Designing a minibinder against a CaMKII association-domain protein

The target is a calcium/calmodulin-dependent protein kinase II association-domain protein from Ignavibacteria.

Target sequence: MGGCNTDTTHQNADKEIIALERSALDKWSQSDTHGYIDISADDVTWFDFTPGKQLRIEGIEAIRNFLEPMGKEIPPHKYALANPKVQLYGNTAILTYHWNASTPDGQPIPSWKATSVYNWKDGKWSMVHCHYSIVQAE

Starting minibinder sequence: GPSARELLRDAIADLEQLEEEGIVSPFLAAGYKAKYRLYVEGSDDVEPEDVAEFERLVREMAERAR

Predicted starting complex, target first:
Amino acid sequence: MGGCNTDTTHQNADKEIIALERSALDKWSQSDTHGYIDISADDVTWFDFTPGKQLRIEGIEAIRNFLEPMGKEIPPHKYALANPKVQLYGNTAILTYHWNASTPDGQPIPSWKATSVYNWKDGKWSMVHCHYSIVQAE
Amino acid sequence: GPSARELLRDAIADLEQLEEEGIVSPFLAAGYKAKYRLYVEGSDDVEPEDVAEFERLVREMAERAR
């Protein structure tokens, strides 16, 4: 624990970052893709989440153009932000978790593993990178 | 033979039918449709190999679902 000094500060950062991700996931679960746009920094990057060759999407305008049309395609659903972990490194934090979801009547939807990276700047945390993986081969 | 665009259009139609039937995840289908737009409609940097890989993945997903 070189230099880390308070559990309260670390715990509050964890809670704030998880709340940001949950706010985006709550909107996503209602077919509203603006949640991730709203929490992202201007220079955010995403690896797209489809299997195969990954496409890195760069910048908030490219992210907006990728996500906004998906609102017509993503159905309402229930989800759990499962087993989250936040690793804090100065002004940068890495959130990893499992996304588990189902239709409103309980039919399962394939799960994702998620990595989200946040940065503290100007008094707030913003997402600077996101990567989802739907299937782990093995 | 059919063009790459024709093949992608056909595979997307197949995915949309499978999605409507509840066989294919609408989340994955939405991702492929968004990627198709990024790959085909507006990039000078897309290599022919990238188009061919995308078309094969979309078709393979549709075939496994059937």

All structures and binding effects described here were computed, and none were measured.

The first design was P26->I/Y32->K/L57->M. In the starting binder, P26 and Y32 sat in the second helix, with P26 against target P75 and Y32 against target T50 and P51, also hydrogen bonding to the P51 backbone. Binder L57, in the third helix, only grazed the target. Introducing these swaps sharply decreased predicted affinity. The variant had no reliable pose, so there were no contacts to explain the loss, and the starting sequence remained the baseline.

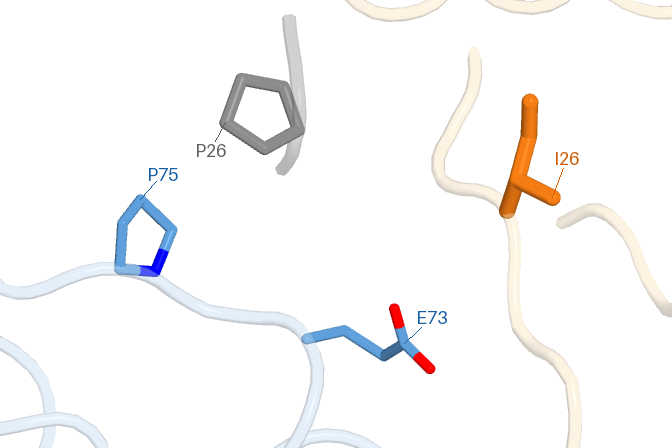
P26->I laid onto the earlier pose near target E73 and P75, with the old side chain in gray, the new one in orange and target residues in blue. Dashes in these pictures mark polar contacts in a single prediction; the text goes by what most predictions agree on, which may be fewer bonds.

Next came E21->Q/V40->I, in the binder's first and second helices. Neither old residue touched the target consistently. Following these swaps, predicted binding was greatly enhanced, and this design became the baseline. The new side chains made no lasting contacts either. Elsewhere, binder K35 gained a hydrogen bond to the backbone of target T50, and binder Y36 packed against target K53 and bonded to its backbone. Binder Y32 lost its hydrogen bond, and L38 left target F66. The benefit was probably indirect, perhaps a shift in how the second helix sat.

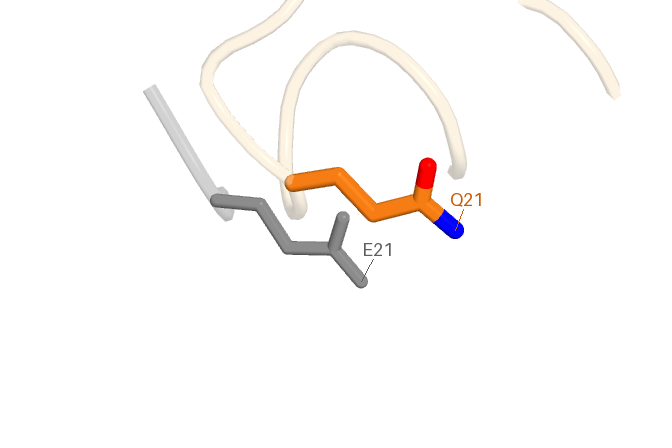
E21->Q, with the old binder laid onto the variant's pose and no target residue close enough to draw.

In A34->W/L38->V/E53->D, binder A34 had rested on target F66 and M70, L38 on target L55 and I57, and E53 on target G52. Set against the baseline, the variant was far inferior in predicted binding. W34 kept only F66, V38 hardly reached L55, and D53 had no stable partner. The backbone hydrogen bonds just gained by binder K35 and Y36 also disappeared. A bulky ring in a close-fitting spot, combined with two shortened side chains, may have unseated the helix.

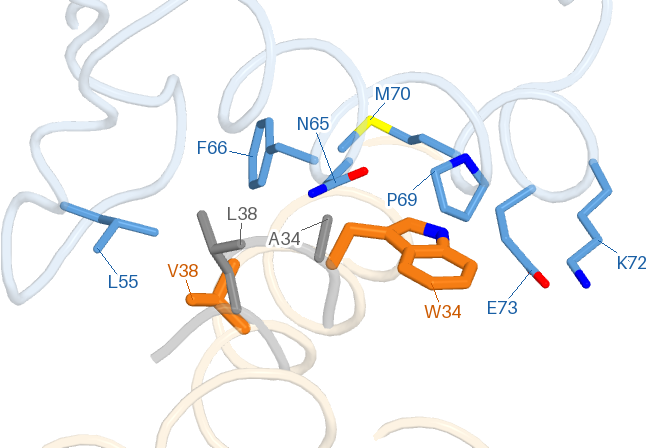
A34->W/L38->V among target L55, F66, M70 and their neighbors.

Y32->L/K33->L replaced the binder tyrosine lying on target T50 and P51 and the lysine that formed a salt bridge with target E73. The change was predicted to hurt binding badly. L32 touched only T50, and L33 made no regular contact. Leucine offers neither a flat ring to lay against proline nor a charge to pair with glutamate, and either loss could have mattered.

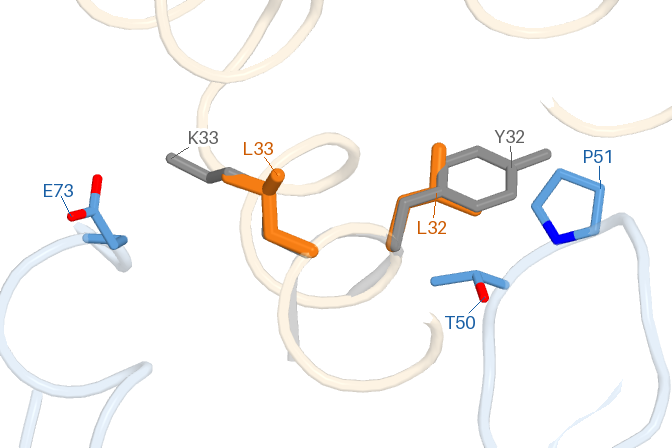
Y32->L/K33->L beside target T50, P51 and E73.

F27->I/Y32->F/Y39->F altered three aromatic residues of the binder. F27 had nestled among target I74, P75, H77, W99 and I109, while Y32 lay on target T50 and P51, and Y39 on target K53. Were the binder to take on these swaps, the predicted result would be a large loss of binding. I27 touched only target W99 and W112, F32 kept both of the tyrosine's partners, and F39 lost touch with the target. The short, branched isoleucine probably filled the pocket less well than a ring, though the two missing hydroxyls could also have contributed.

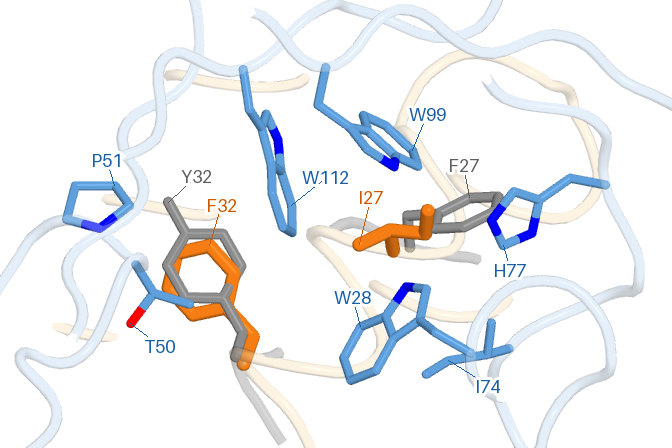
F27->I/Y32->F with target T50, P51, W99, W112 and nearby residues.

F27->Y/A34->R/L38->M changed the same pocket residue, along with the binder alanine on target F66 and M70 and the leucine on target L55 and I57. The model suggested that these swaps left affinity far lower than before. Y27 hydrogen bonded to the backbone of target P76 but lost I74 and W99. R34 bonded to the backbone of target N65 and F66, and M38 traded its old partners for F66. The new hydrogen bonds apparently did not make up for the displaced hydrophobic packing and the lost backbone bonds from binder K35 and Y36.

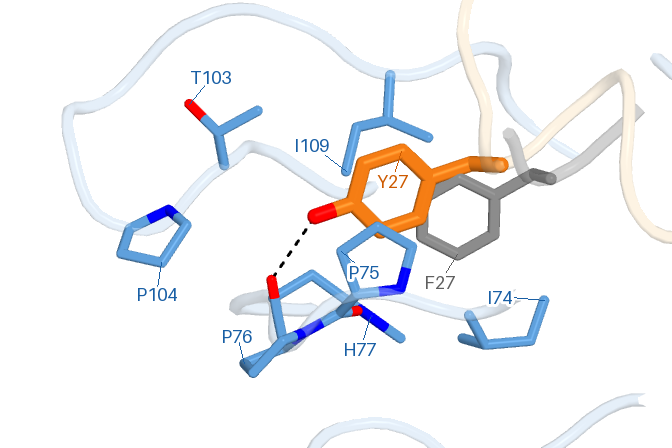
F27->Y near target I74, P75, P76, H77, T103 and I109.

F27->I/Y32->F revisited the binder's pocket phenylalanine and the tyrosine on target T50 and P51, this time leaving Y39 alone. Introducing the pair greatly decreased predicted affinity, so the Y39 swap had not been needed for a large loss. I27 touched target F49, I74, H77, I109 and W112 but missed P75 and W99, and F32 kept only T50. Isoleucine still found plenty of neighbors, which suggests that shape mattered more than simply touching the pocket.

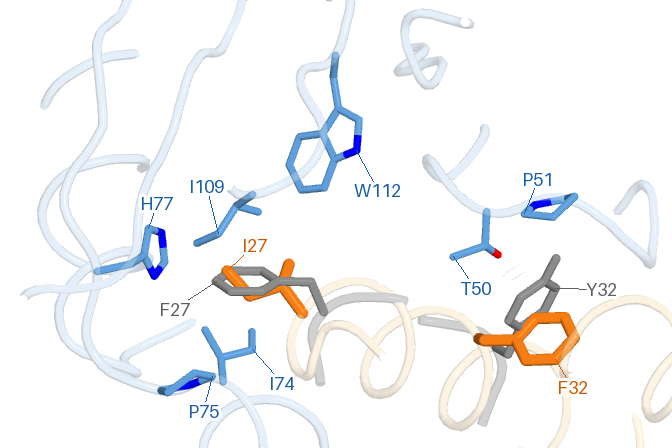
F27->I/Y32->F beside target T50, P51, I74, H77, I109 and W112.

A30->I/A34->V/D50->N enlarged two binder alanines, A30 against target M70, E73 and I74, and A34 against target F66 and M70. It also neutralized binder D50, which formed a salt bridge with target K53. Following these swaps, predicted binding was much reduced. I30 and V34 kept the old partners, with V34 adding target P69, while N50 only brushed K53. Binder K35 lost its bonds to the backbone of target T50 and P51. The branched side chains may have propped the helix away from the target, and the missing salt bridge may have added to the cost.

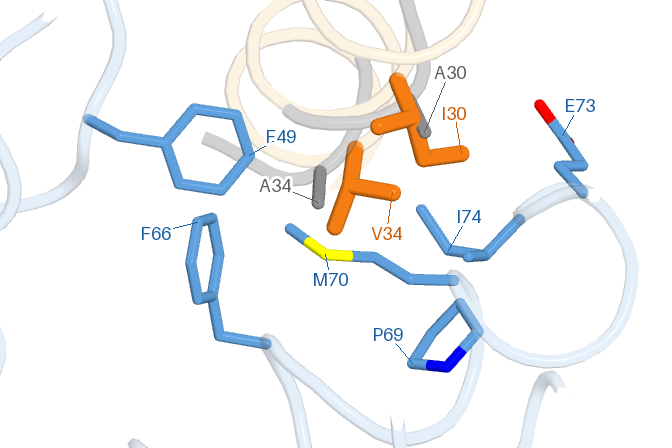
A30->I/A34->V facing target F66, P69, M70, E73 and I74.

In L28->Y/Y39->R/E53->K, binder L28 had lightly touched target F49, T50, P51 and I134, Y39 had leaned on target K53, and E53 on target G52. Compared with the baseline, the variant's predicted binding was far inferior. No dependable pose emerged, leaving the cause open. Tyrosine may have been too large at position 28, and two new positive charges near target K53 could have been repulsive.

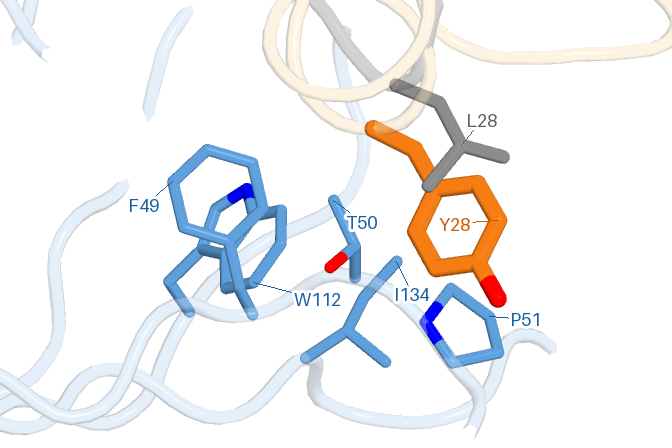
L28->Y near target F49, T50, P51, W112 and I134.

F27->M/Y32->F again replaced the binder ring in the pocket by target I74 and W99, and the tyrosine on target T50 and P51. The change was predicted to hurt binding, though less severely than F27->I/Y32->F. M27 reached target W28, F49, I74, H77 and I109, and F32 touched only T50. Since the two designs differed only at position 27, methionine appeared the better substitute, perhaps because its flexible chain adapted to the pocket more easily.

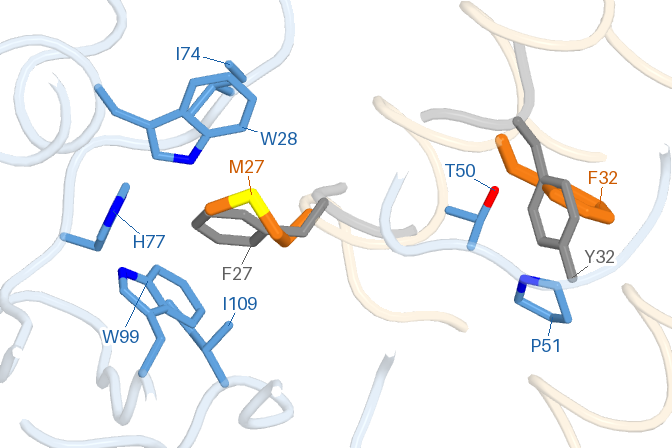
F27->M/Y32->F with target W28, T50, P51, I74, H77, W99 and I109.

P26->Y/Y32->F changed the binder proline against target P75 and the tyrosine over target T50 and P51. Were the binder to adopt both, a large loss of binding would be expected. The complex could not be placed with confidence. Other designs carrying F32 had kept a pose, which cast suspicion on position 26. Proline suits the first turn of a helix, and a large ring there may have fitted poorly.

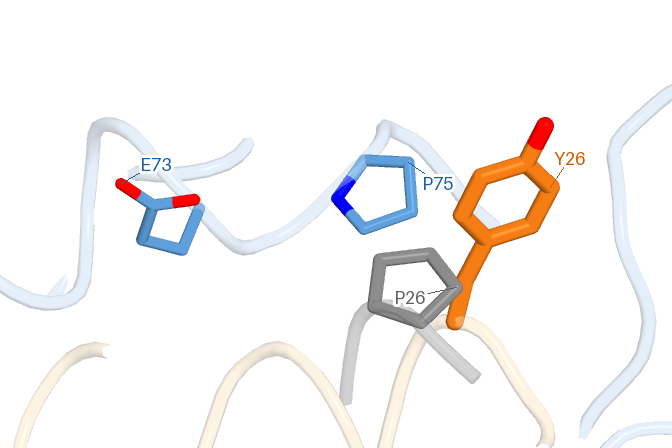
P26->Y near target E73 and P75.

P26->S/L38->H put polar residues in place of that binder proline and the leucine on target L55 and I57. The model suggested that affinity ended up much lower than before. S26 still touched target P75, but H38 found no consistent partner, and binder K35 lost its bonds to the backbone of target T50 and P51. Histidine was probably a poor match for the greasy patch, although the loss of proline's rigidity could not be ruled out.

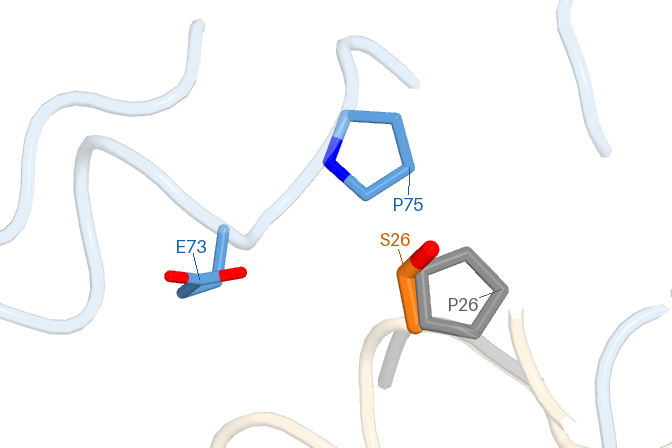
P26->S beside target E73 and P75.

S25->M/K35->E paired a binder loop serine that had no lasting contact with a well-connected lysine. K35 had formed a salt bridge with target D48 and hydrogen bonds to the T50 side chain and the backbone of T50, P51 and K53. Introducing these swaps strongly decreased predicted affinity. M25 gained packing on target I109 and P110. E35 kept a bond to the T50 side chain, but lost the backbone bonds and placed its negative charge near D48. Lysine can donate hydrogen bonds to backbone carbonyls and charged glutamate cannot, which likely accounted for much of the loss.

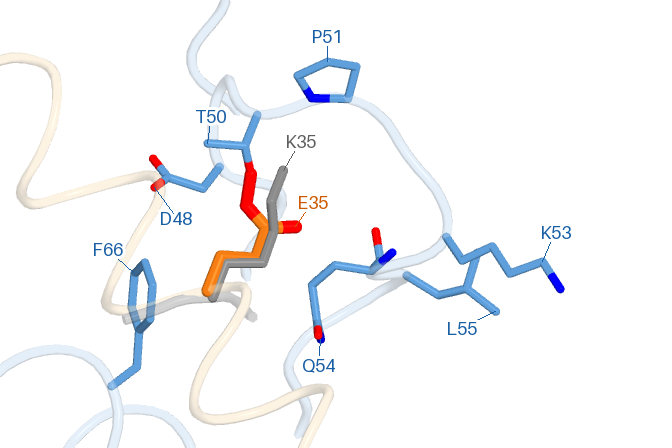
K35->E at the target loop containing D48, T50, P51, K53 and Q54.

K33->R/K35->E/D50->L changed three of the binder's salt-bridging residues: K33 paired with target E73, K35 with target D48, and D50 with target K53. Following these swaps, predicted binding was greatly reduced. R33 preserved its bridge, while L50 packed on target K53 and L55 with no charge to offer. E35 again made none of the lysine's backbone bonds, and binder Y36 again let go of target K53. The repeated pattern pointed to K35 as an anchor, though neither design changed it alone.

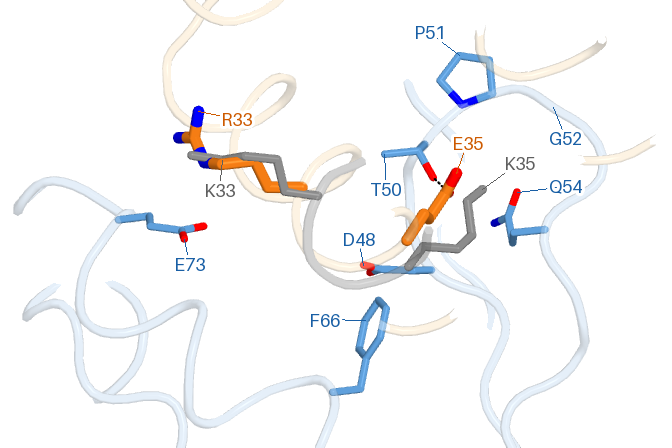
K35->E/K33->R near target D48, T50, Q54 and E73.

In L28->I/L38->F/E55->R, binder L28 had only skimmed target F49, T50, P51 and I134, L38 had packed on target L55 and I57, and E55 had no regular contact. Set against the baseline, the variant was superior in predicted binding and became the new baseline. I28 packed on target F49, P110, W112 and I134. F38 kept L55 and I57 and extended to target A62, N65 and F66, while R55 stayed out of contact. Binder R37 gained a salt bridge with target E73, and K35 lost its bridge with D48 but kept its backbone bonds. Fuller packing at both ends of the helix was the likely benefit, though no swap was tested separately.

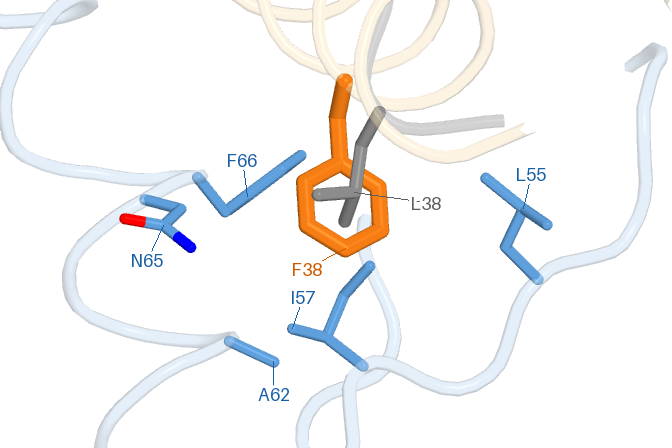
L38->F against target L55, I57, A62, N65 and F66.

F27->I/G31->A/Y32->F started from that new baseline. Binder F27 now touched target P75, H77, W99, I109 and W112, G31 lay just within reach of target D48, F49, T50 and M70, and Y32 covered target T50 and P51. The change was predicted to hurt binding severely. I27 touched only target I74, W99 and I109, while F32 kept its partners. A31 packed on target F49, which binder I28 lost. The added methyl may have crowded its neighbors, but the other two swaps had already fared poorly without it.

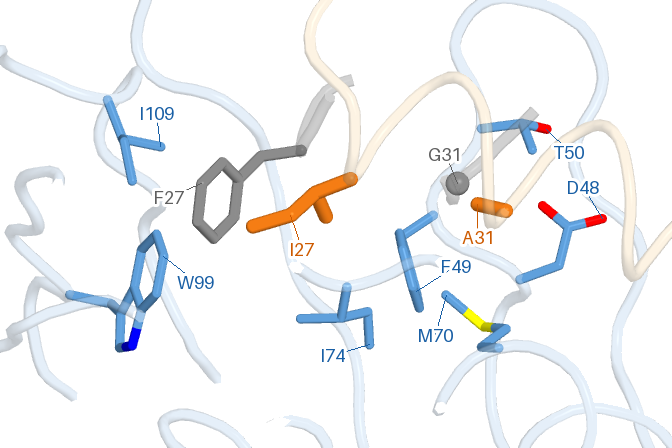
F27->I/G31->A near target F49, M70, I74, W99 and I109.

P26->M/A30->H/Y36->D replaced the binder proline on target P75, the alanine on target E73 and I74, and the tyrosine that packed and hydrogen bonded at target K53. Were the binder to take these on, the computed result would be a steep loss of binding. No trustworthy pose was found, so any reason was tentative. Histidine may have been too bulky at position 30, and aspartate lacked the tyrosine's reach.

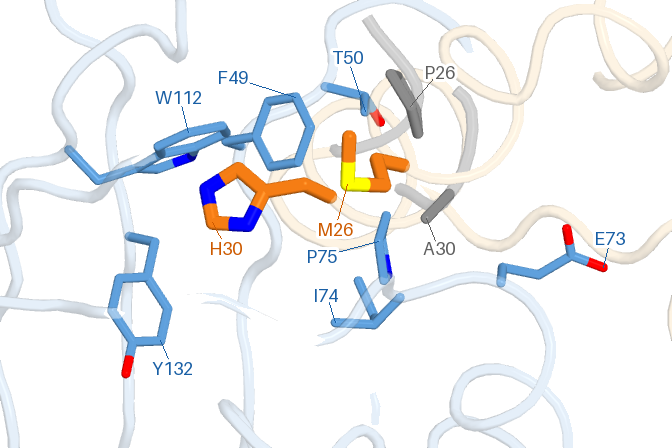
A30->H/P26->M laid onto the earlier pose near target E73, I74 and P75.

F27->T/Y32->N/K35->W removed the binder's pocket ring, its ring on target T50 and P51, and the lysine bonded to that loop's backbone. The model suggested that this left affinity far below the baseline. The variant did not settle into a credible pose. Disturbing three well-connected positions at once was a plausible cause, but their shares could not be separated.

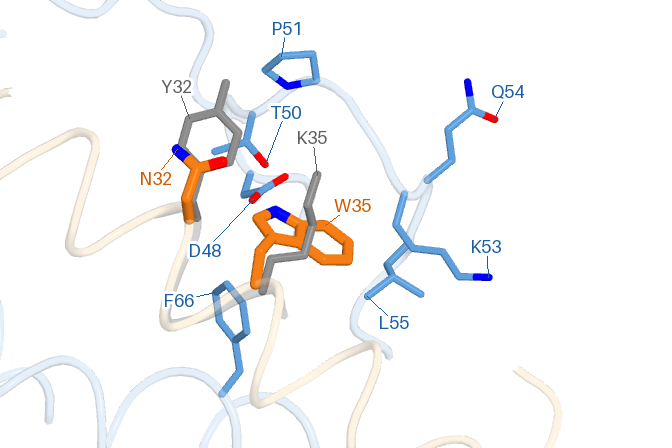
K35->W/Y32->N laid onto the earlier pose near target D48, T50, P51 and K53.

F27->I/R59->E combined a swap of the binder ring among target P75, H77, W99, I109 and W112 with one at a third-helix arginine that made no stable contact. Introducing the pair sharply decreased predicted affinity. I27 kept those partners except P75, and E59 stayed clear of the target. Binder K35 lost its bond to the backbone of target T50. With Y32 intact, this was the clearest sign that isoleucine could not stand in for F27, although an indirect effect of the charge reversal remained possible.

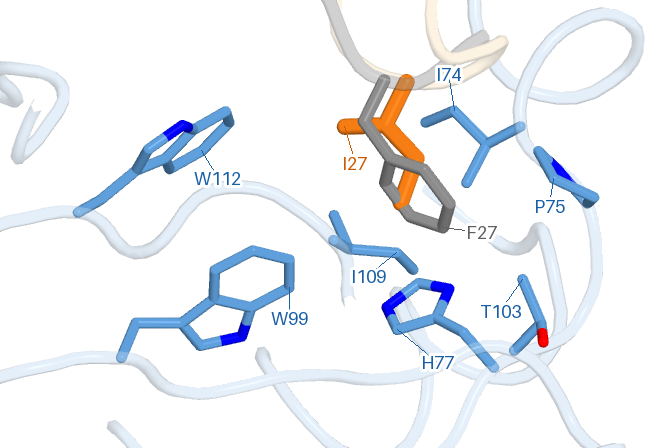
F27->I among target P75, H77, W99, I109 and W112.

The best design overall carried E21->Q/L28->I/L38->F/V40->I/E55->R. It had a confidently modelled interface and was predicted to bind far better than the starting binder.

Final minibinder sequence: GPSARELLRDAIADLEQLEEQGIVSPFIAAGYKAKYRFYIEGSDDVEPEDVAEFRRLVREMAERAR

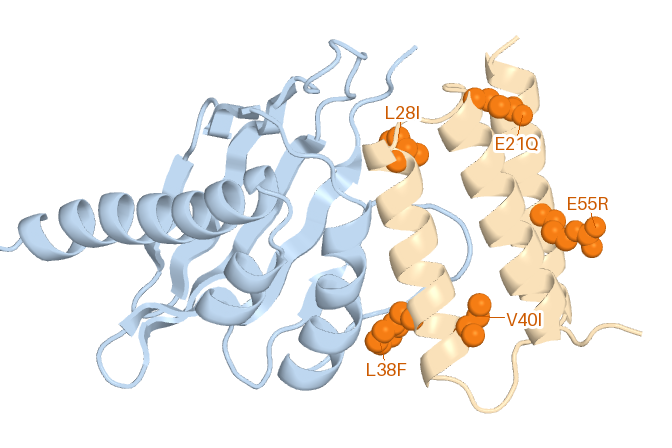
The whole final complex, with the target in pale blue, the binder in pale orange and the side chains that differ from the start as orange spheres.

The predictions favored a binder whose second helix carried the interface, with hydrophobic anchors at both ends. At one end, that meant F27 in the pocket formed by target P75, H77, W99, I109 and W112, with P26 against target P75 and I28 on target F49, P110, W112 and I134. At the other, it meant F38 spread over target L55, I57, A62, N65 and F66. Between them, the favored designs kept small residues at binder positions 30, 31 and 34.

Along the target loop from T50 to K53, the predictions favored binder K35 donating hydrogen bonds to the backbone, tyrosines at 32, 36 and 39 for packing, and an acidic residue at 50 to pair with target K53. Positive charges at binder positions 33 and 37 complemented target E73.

The predictions argued against replacing binder P26 or F27, adding bulk at 30 or 34, putting an acid at 35, or using a smaller or polar residue at 38. Because every design combined swaps, these were patterns across designs rather than isolated effects. Positions away from the target also deserved attention, since the large predicted gain from E21->Q/V40->I came without steady contact by either residue.